# Editing a minibinder against a Bacteroides lipocalin-like protein

The target is a lipocalin-like domain-containing protein from Bacteroides.

Target sequence: MNTIKTLLLLSFSILLFNCSDEEDKKTEKEFIFSASELKQTEWEGEFLYLTNGEIDSKGSIKIVFYTEKKGVCEYKFDYHIDPETISFEYEISDKFMYIDGPLPIHGNWIQQKYNGNSLEIADSKAAFTNSRMIKLTRVN

Starting binder: QIVIEELSPEALQALVDEALPQEGRYVFFRPANAEEESEEELAARVRAAAAQVPGVKDVYLIRRRGRPNYALELAN

In silico complex, binder last:
């Protein structure tokens, strides 16, 4: 009796089923952020002001999503002596995040990139004369 | 924030016509009196009106301060 041949055939069949299942899983660009995934996450990166698609000014930013509805950010541009800290509320609908808080972060933001390590959002005016982008890397 | 008083294809067309010369990709608005009907009924009315407007690629329901708002995605 050839037990080795039987085990190889069984293993091969399992691999074929697993490959089919993995083909149904999509790339990272199909992931849509959610408040349940963002809560209790910490992020750091860049806040960009763009004029006609070119970077006009850049600052550092840190964001903590404390809950599914509330967060805090700390940001600093060159004209700041100390970082500014602001609290905000947020609501996610599909690829959109509405941030209810003070400038500079308030408004409708649109997901550009989202995976376990990166989060990029742009405001609704990405094609307009003046726009904002936030590019973040996960810290925790 | 843009609030429209009458949800009609003509009102949505006006929003699109204002946005296209600026190369905007999205237009955000809220129908007045949105609270007077269910979100499902309102979304259906918004989609029906938007379907009659050239240049609208898609319609999204979004939240702003817990209230339904809408984003029209423009085809350019």
């Amino acid at each position: 009796m050839n037990t080795i041949k039987t085990l190889l055939l069984l293993s091969f069949s399992i691999l074929l089923f697993n490959c089919s299942d993995e083909e149904d899983k999509k790339t990272e660009k199909e992931f849509i952020f959610s408040a349940s995934e963002l809560k209790q996450t910490e992020w750091e990166g860049e806040f960009l002001y763009l004029t006609n698609g070119e970077i006009d000014s850049k600052g550092s930013i840190k964001i903590v999503f404390y809950t599914e509805k509330k967060g805090v950010c700390e940001y600093k541009f060159d004209y700041h002596i100390d970082p500014e800290t602001i609290s905000f509320e947020y609501e996610i609908s599909d690829k959109f995040m509405y941030i209810d808080g003070p400038l500079p972060i308030h408004g409708n933001w649109i997901q550009q990139k989202y995976n376990g390590n990166s989060l990029e959002i742009a405001d609704s005016k990405a094609a307009f004369t003046n726009s904002r982008m936030i590019k973040l890397t996960r810290v925790n | 924030q843009i609030v429209i008083e009458e949800l009609s294809p003509e009102a949505l067309q006006a929003l699109v016509d204002e946005a296209l010369p600026q190369e905007g990709r999205y237009v955000f608005f809220r129908p007045a009196n949105a609270e007077e009907e269910s979100e499902e009924e309102l979304a259906a009315r918004v989609r029906a009106a938007a379907a009659q407007v050239p240049g609208v690629k898609d319609v999204y329901l979004i939240r702003r301060r817990g209230r339904p708002n809408y984003a029209l995605e423009l085809a350019n």

All structures and effects on binding here are computed rather than measured.

## 1. What does Arg64Gln do to the starting binder?

It is predicted to strengthen binding, and the variant becomes the parent for further edits. On binder strand 3, Arg64 lies against target Tyr98 and hydrogen-bonds to it. Glutamine keeps the packing but bonds to target Asn108 instead, suggesting that a shorter, neutral amide suits this spot.

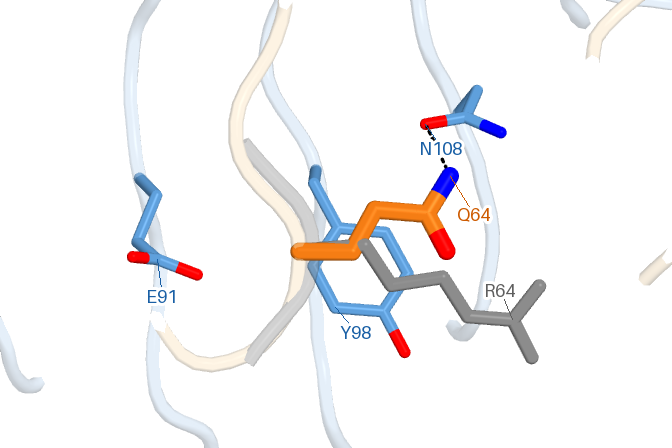
Arg64Gln, with the old side chain gray, the new one orange, and target Glu91, Tyr98 and Asn108 blue. These views use one predicted model apiece and draw its polar contacts as dashes; the text counts only contacts that most of the models share.

## 2. How does Glu23Gln/Tyr60Arg/Arg65Leu fare?

Predicted binding is reduced, so the parent stays. Binder Tyr60, on strand 3, rests on target Asp94, Lys95 and Phe96. Arginine pairs with Asp94 but puts positive charge near Lys95, which loses its salt bridge to binder Glu73. In the binder's loops, Leu65 gives up a salt bridge to target Asp100, and position 23 remains peripheral. Charge repulsion may contribute, but no edit is isolated.

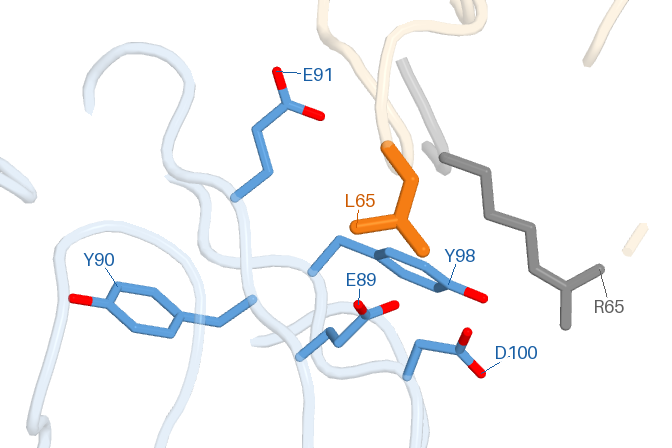
Arg65Leu beside target Glu89, Glu91, Tyr98 and Asp100.

## 3. What comes of Glu23Asp/Phe28Met/Tyr60Met?

The calculation strongly disfavors it, and it is dropped. In the parent, Phe28 on strand 2 and Tyr60 both meet target Phe96, while Glu23 only grazes the target. Removing two aromatic rings plausibly costs packing, but the variant cannot be placed reliably, so its contacts are unknown.

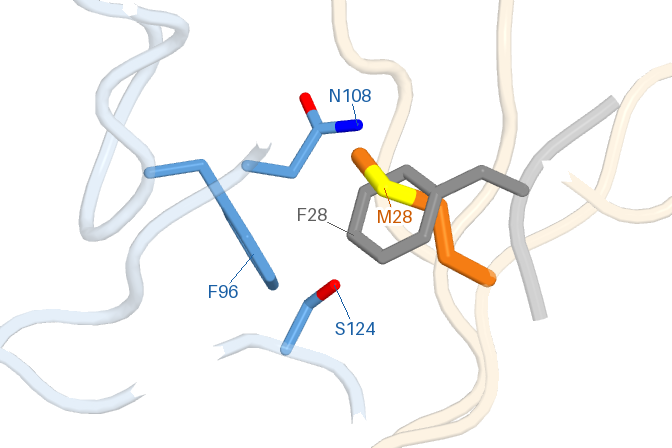
Phe28Met with target Phe96, Asn108 and Ser124.

## 4. What is the effect of Gln22Glu/Glu23Gln/Gly24Ser/Glu41Ala?

Predicted binding improves, and all four edits carry forward. On binder helix 1, position 22 trades contact with target Ala127 for a salt bridge to Lys125 and a backbone hydrogen bond with Thr129. In the adjoining binder loop, the formerly marginal position 23 now packs against target Phe128, and the backbones of Gln23 and Arg25 bond to those of target Ala126 and Ser124.

Binder Ser24 makes only slight contact, and position 41 on helix 2 makes no lasting contact. Closer pairing with the target loop probably explains the gain, though no single edit can be credited.

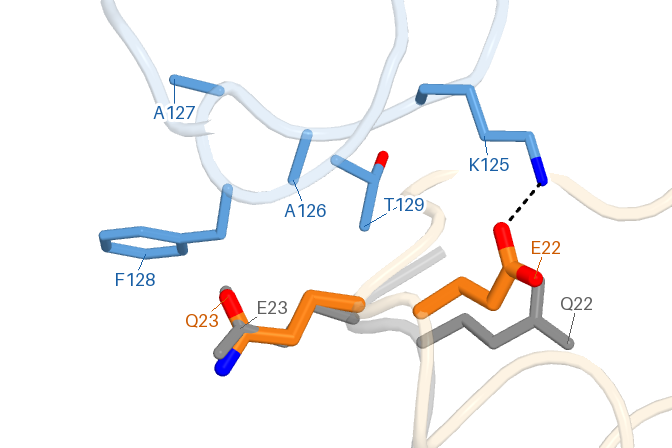
Gln22Glu/Glu23Gln alongside target Lys125 through Thr129.

## 5. How does Glu22Gln/Ser24Thr/Gln64Met/Ala71Leu compare?

It is expected to be a much weaker binder and is set aside. Neutral Gln22 loses the salt bridge to target Lys125, and Met64 still meets target Tyr98 but lacks the bond to Asn108. Binder Thr24 is marginal, and Leu71 on strand 4 touches target Phe96 as alanine did. Binder Arg25 and Tyr26 also lose their bonds to target Ser124 and Lys95, so the cost may be spread over several polar contacts.

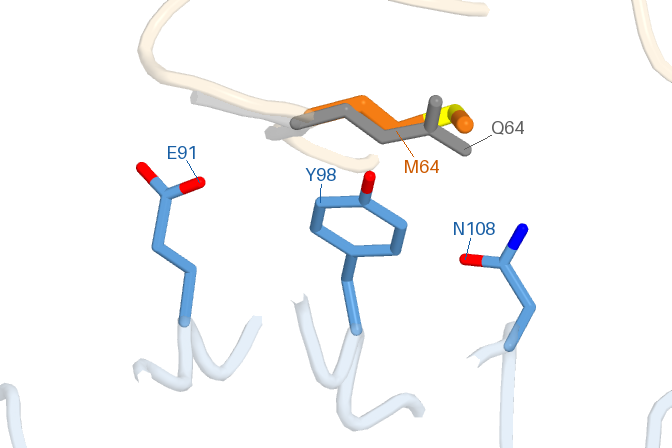
Gln64Met near target Glu91, Tyr98 and Asn108.

## 6. What happens with Glu22Asp/Ser24Pro/Arg25Gly/Phe28Ile?

Predicted binding falls sharply, leaving the parent in place. The shorter Asp22 no longer pairs with target Lys125, Gly25 loses the backbone bond to target Ser124, and Pro24 merely brushes target Ala127. Proline and glycine may reshape the binder loop. Binder Ile28 keeps target Asn108 but loses Phe96 and Ser124, another possible cost.

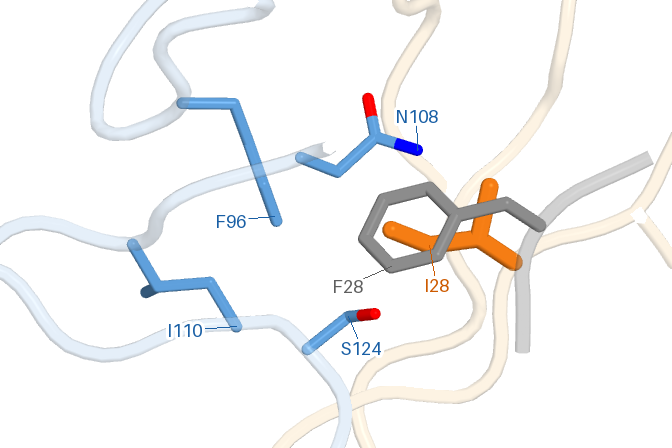
Phe28Ile with target Phe96, Asn108, Ile110 and Ser124.

## 7. What does Arg25Ile do alone?

It is predicted to weaken binding and is not kept. This loop position loses its backbone bond to target Ser124, perhaps because branched isoleucine prefers another backbone shape. Binder Glu22 and Gln23 also let go of target Lys125 and Phe128, and binder Tyr60 loses a hydrogen bond to target Lys95. New contacts between binder Gln1 and target Asn108 apparently do not compensate.

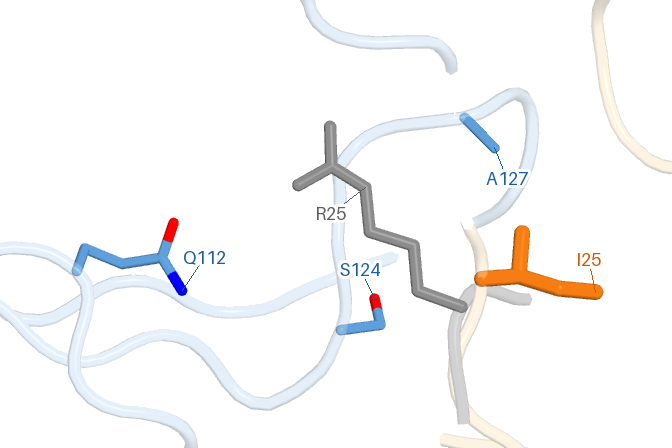
Arg25Ile near target Gln112, Ser124 and Ala127.

## 8. How does the parent respond to Pro21Arg?

Predicted binding is essentially unchanged, and the parent stays. Neither residue at this helix 1 position engages the target steadily. Elsewhere, binder Gln23 gains contact with target Thr129, while binder Tyr60 loses its hydrogen bond to target Lys95.

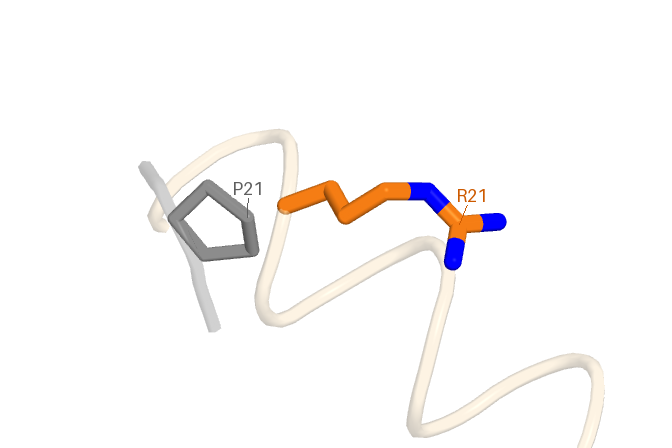
Pro21Arg, with no target residue close enough to draw.

## 9. Where does Phe28Lys/Ile62Ala/Glu73Asn lead?

It is computed to be highly unfavorable and is discarded. The parent's Phe28 and its strand 3 Ile62 both lie against target Phe96, while its strand 4 Glu73 skims target Lys95. Adding charge and removing bulk at a hydrophobic patch could explain the result, but no dependable bound structure emerges to show this.

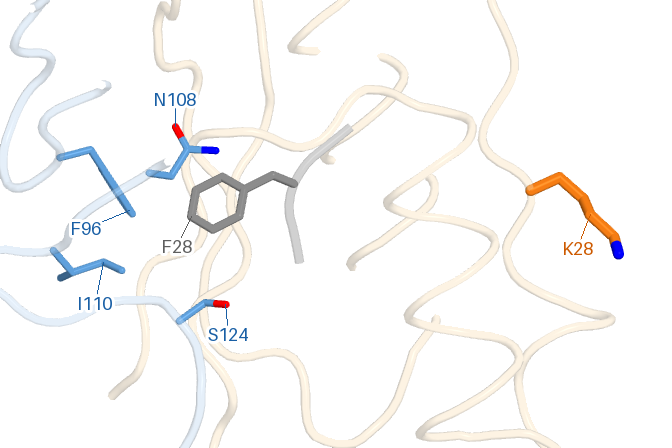
Phe28Lys, laid onto the parent's pose, with target Phe96, Asn108, Ile110 and Ser124.

## 10. What comes of Gln1Asp/Pro21Arg/Arg65Leu?

The calculation favors it, making it the new parent. Binder Leu65 gives up arginine's salt bridge to target Asp100 but lies across target Glu89, Tyr98 and Asp100, keeping the backbone bond to Glu91. Binder Phe28 also gains target Ile110, while binder positions 1 and 21 have no stable contacts. Broader packing may help, but Arg65Leu also appears in disfavored variant 2 and is not isolated here.

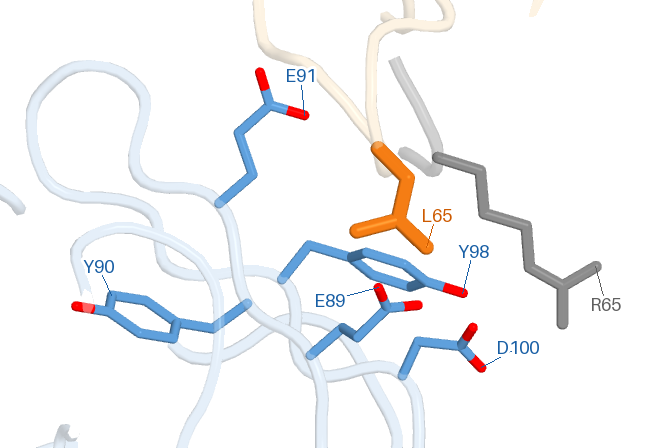
Arg65Leu among target Glu89, Glu91, Tyr98 and Asp100.

## 11. How does Asp1Ser/Tyr26Gln/Phe28Tyr fare?

Predicted binding is greatly reduced, so the parent stands. On binder strand 2, Tyr26 hydrogen-bonds to target Lys95 and touches Lys95, Phe96, Ile110 and Ser124. Glutamine retains only Ile110, which binder Tyr28 loses, and Ser1 stays uninvolved. The binder also loses Arg25's bond to target Ser124 and Leu65's contact with target Glu89. The missing ring at position 26 is a likely cause, though the edits come together.

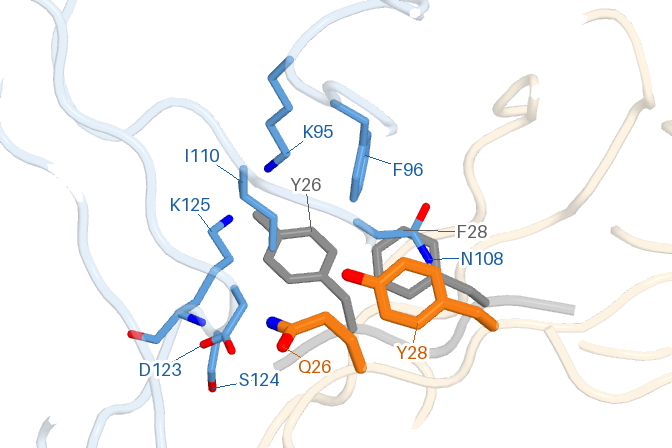
Tyr26Gln/Phe28Tyr with target Lys95, Phe96, Asn108, Ile110 and Ser124.

## 12. What happens with Leu20Arg/Gln52Arg/Leu61Pro?

This variant is expected to be a stronger binder and becomes the parent. Binder positions 20 and 52, on helices 1 and 2, have no persistent target contacts before or after. Position 61 on strand 3 only grazes target Ser93 either way. The contacts do not explain the gain.

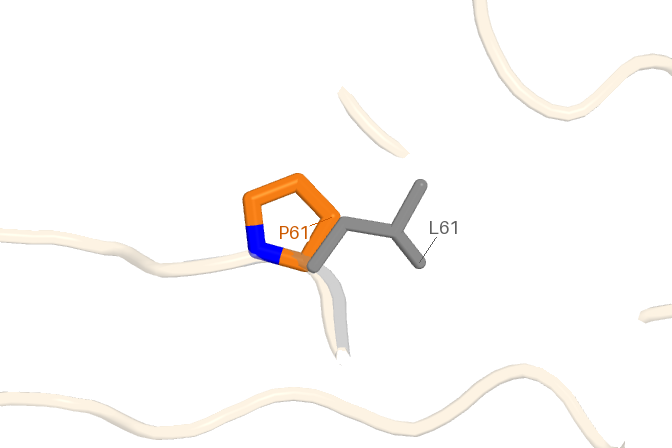
Leu61Pro, with no target residue near enough to show.

## 13. What does Tyr26Gln do alone?

It is predicted to weaken binding greatly and is rejected. Glutamine again keeps only target Ile110, losing Lys95, Phe96 and Ser124, and binder Arg25 and Leu65 suffer the same losses as in variant 11. This edit alone suffices for a large predicted drop, probably because glutamine cannot match tyrosine's broad ring and far-reaching hydroxyl.

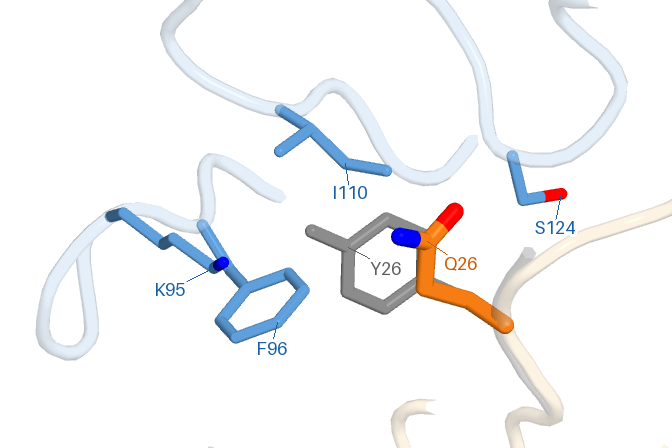
Tyr26Gln beside target Lys95, Phe96, Ile110 and Ser124.

## 14. What is the effect of Pro61Leu?

Restoring leucine is computed to be unfavorable, so proline stays. Both residues only brush target Ser93, so the contacts offer no reason. The reversal supports a role for Pro61 in variant 12's gain, perhaps through restraining the backbone between binder Tyr60 and Ile62.

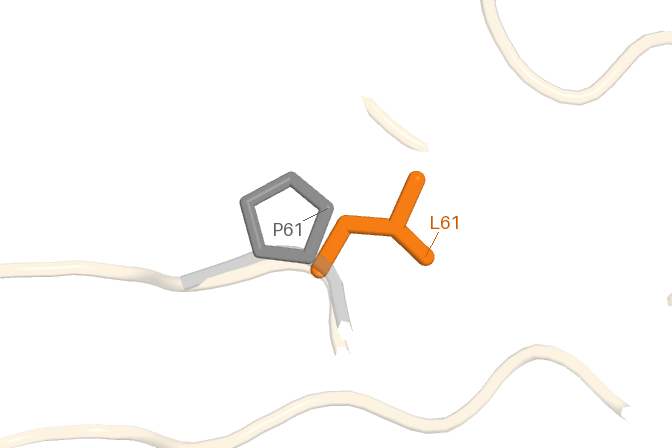
Pro61Leu, with no target residue within drawing range.

## 15. How does Gly66Arg compare?

The calculation disfavors it, and glycine is retained. This binder loop position keeps its backbone bond to target Glu91, but arginine approaches the likewise positive target Lys69, and binder Leu65 loses target Glu89. Repulsion or reduced loop flexibility may be responsible.

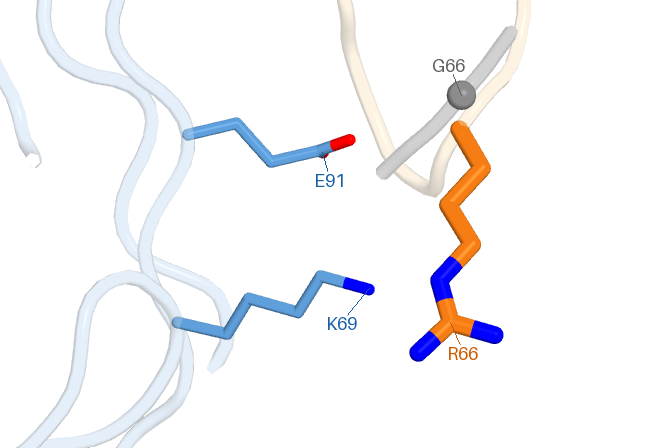
Gly66Arg near target Lys69 and Glu91.

## 16. Where does Ala19Gly/Ala49Val/Ile62Thr/Arg67Lys lead?

Predicted binding drops steeply, and the parent remains. Binder Ile62 meets target Ser93 and Phe96, whereas smaller, polar threonine keeps only Phe96. The other edits, in helices 1 and 2 and strand 4, lack steady target contacts. Binder Gln23 shifts from target Phe128 to Ala126 and Thr129, while binder Tyr60 and Leu65 lose target Asp94 and Glu89. Thinner packing is plausible, but so are effects on the binder's fold.

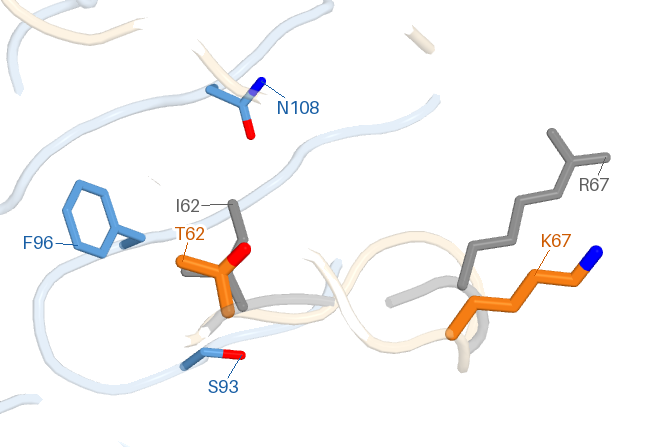
Ile62Thr/Arg67Lys with target Ser93, Phe96 and Asn108.

## What does this target want from a binder?

Variant 12 is the best overall and is predicted to bind far more strongly than the start. It combines the edits of variants 1, 4, 10 and 12.

Final binder: DIVIEELSPEALQALVDEARREQSRYVFFRPANAEEESEEALAARVRAAAARVPGVKDVYPIRQLGRPNYALELAN

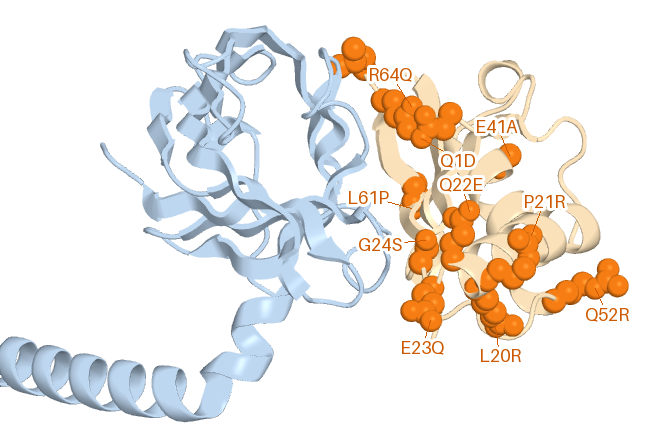
The final complex, with the target pale blue, the binder pale orange, and side chains that differ from the start as orange spheres.

The predictions favor an aromatic and hydrophobic cluster around target Phe96, made of binder Tyr26, Phe28, Tyr60, Ile62 and Ala71. The evidence is most direct for Tyr26, which also hydrogen-bonds to target Lys95.

Around this cluster, they favor binder Gln64 bonding to target Asn108, proline over leucine at 61, and glycine over arginine at 66. Backbone bonds tie binder positions 63, 65 and 66 to target Ser93 and Glu91, and binder Arg25 to target Ser124. The favored design also pairs acidic Glu22 and Glu73 with target Lys125 and Lys95, and sets Gln23 and Leu65 against target Phe128 and Tyr98, though none of these four is tested alone.

The calculations disfavor variants that strip rings or bulk from the cluster, bring positive charge near target Lys95 or Lys69, or disturb the pairing of binder residues 22 to 25 with the target loop.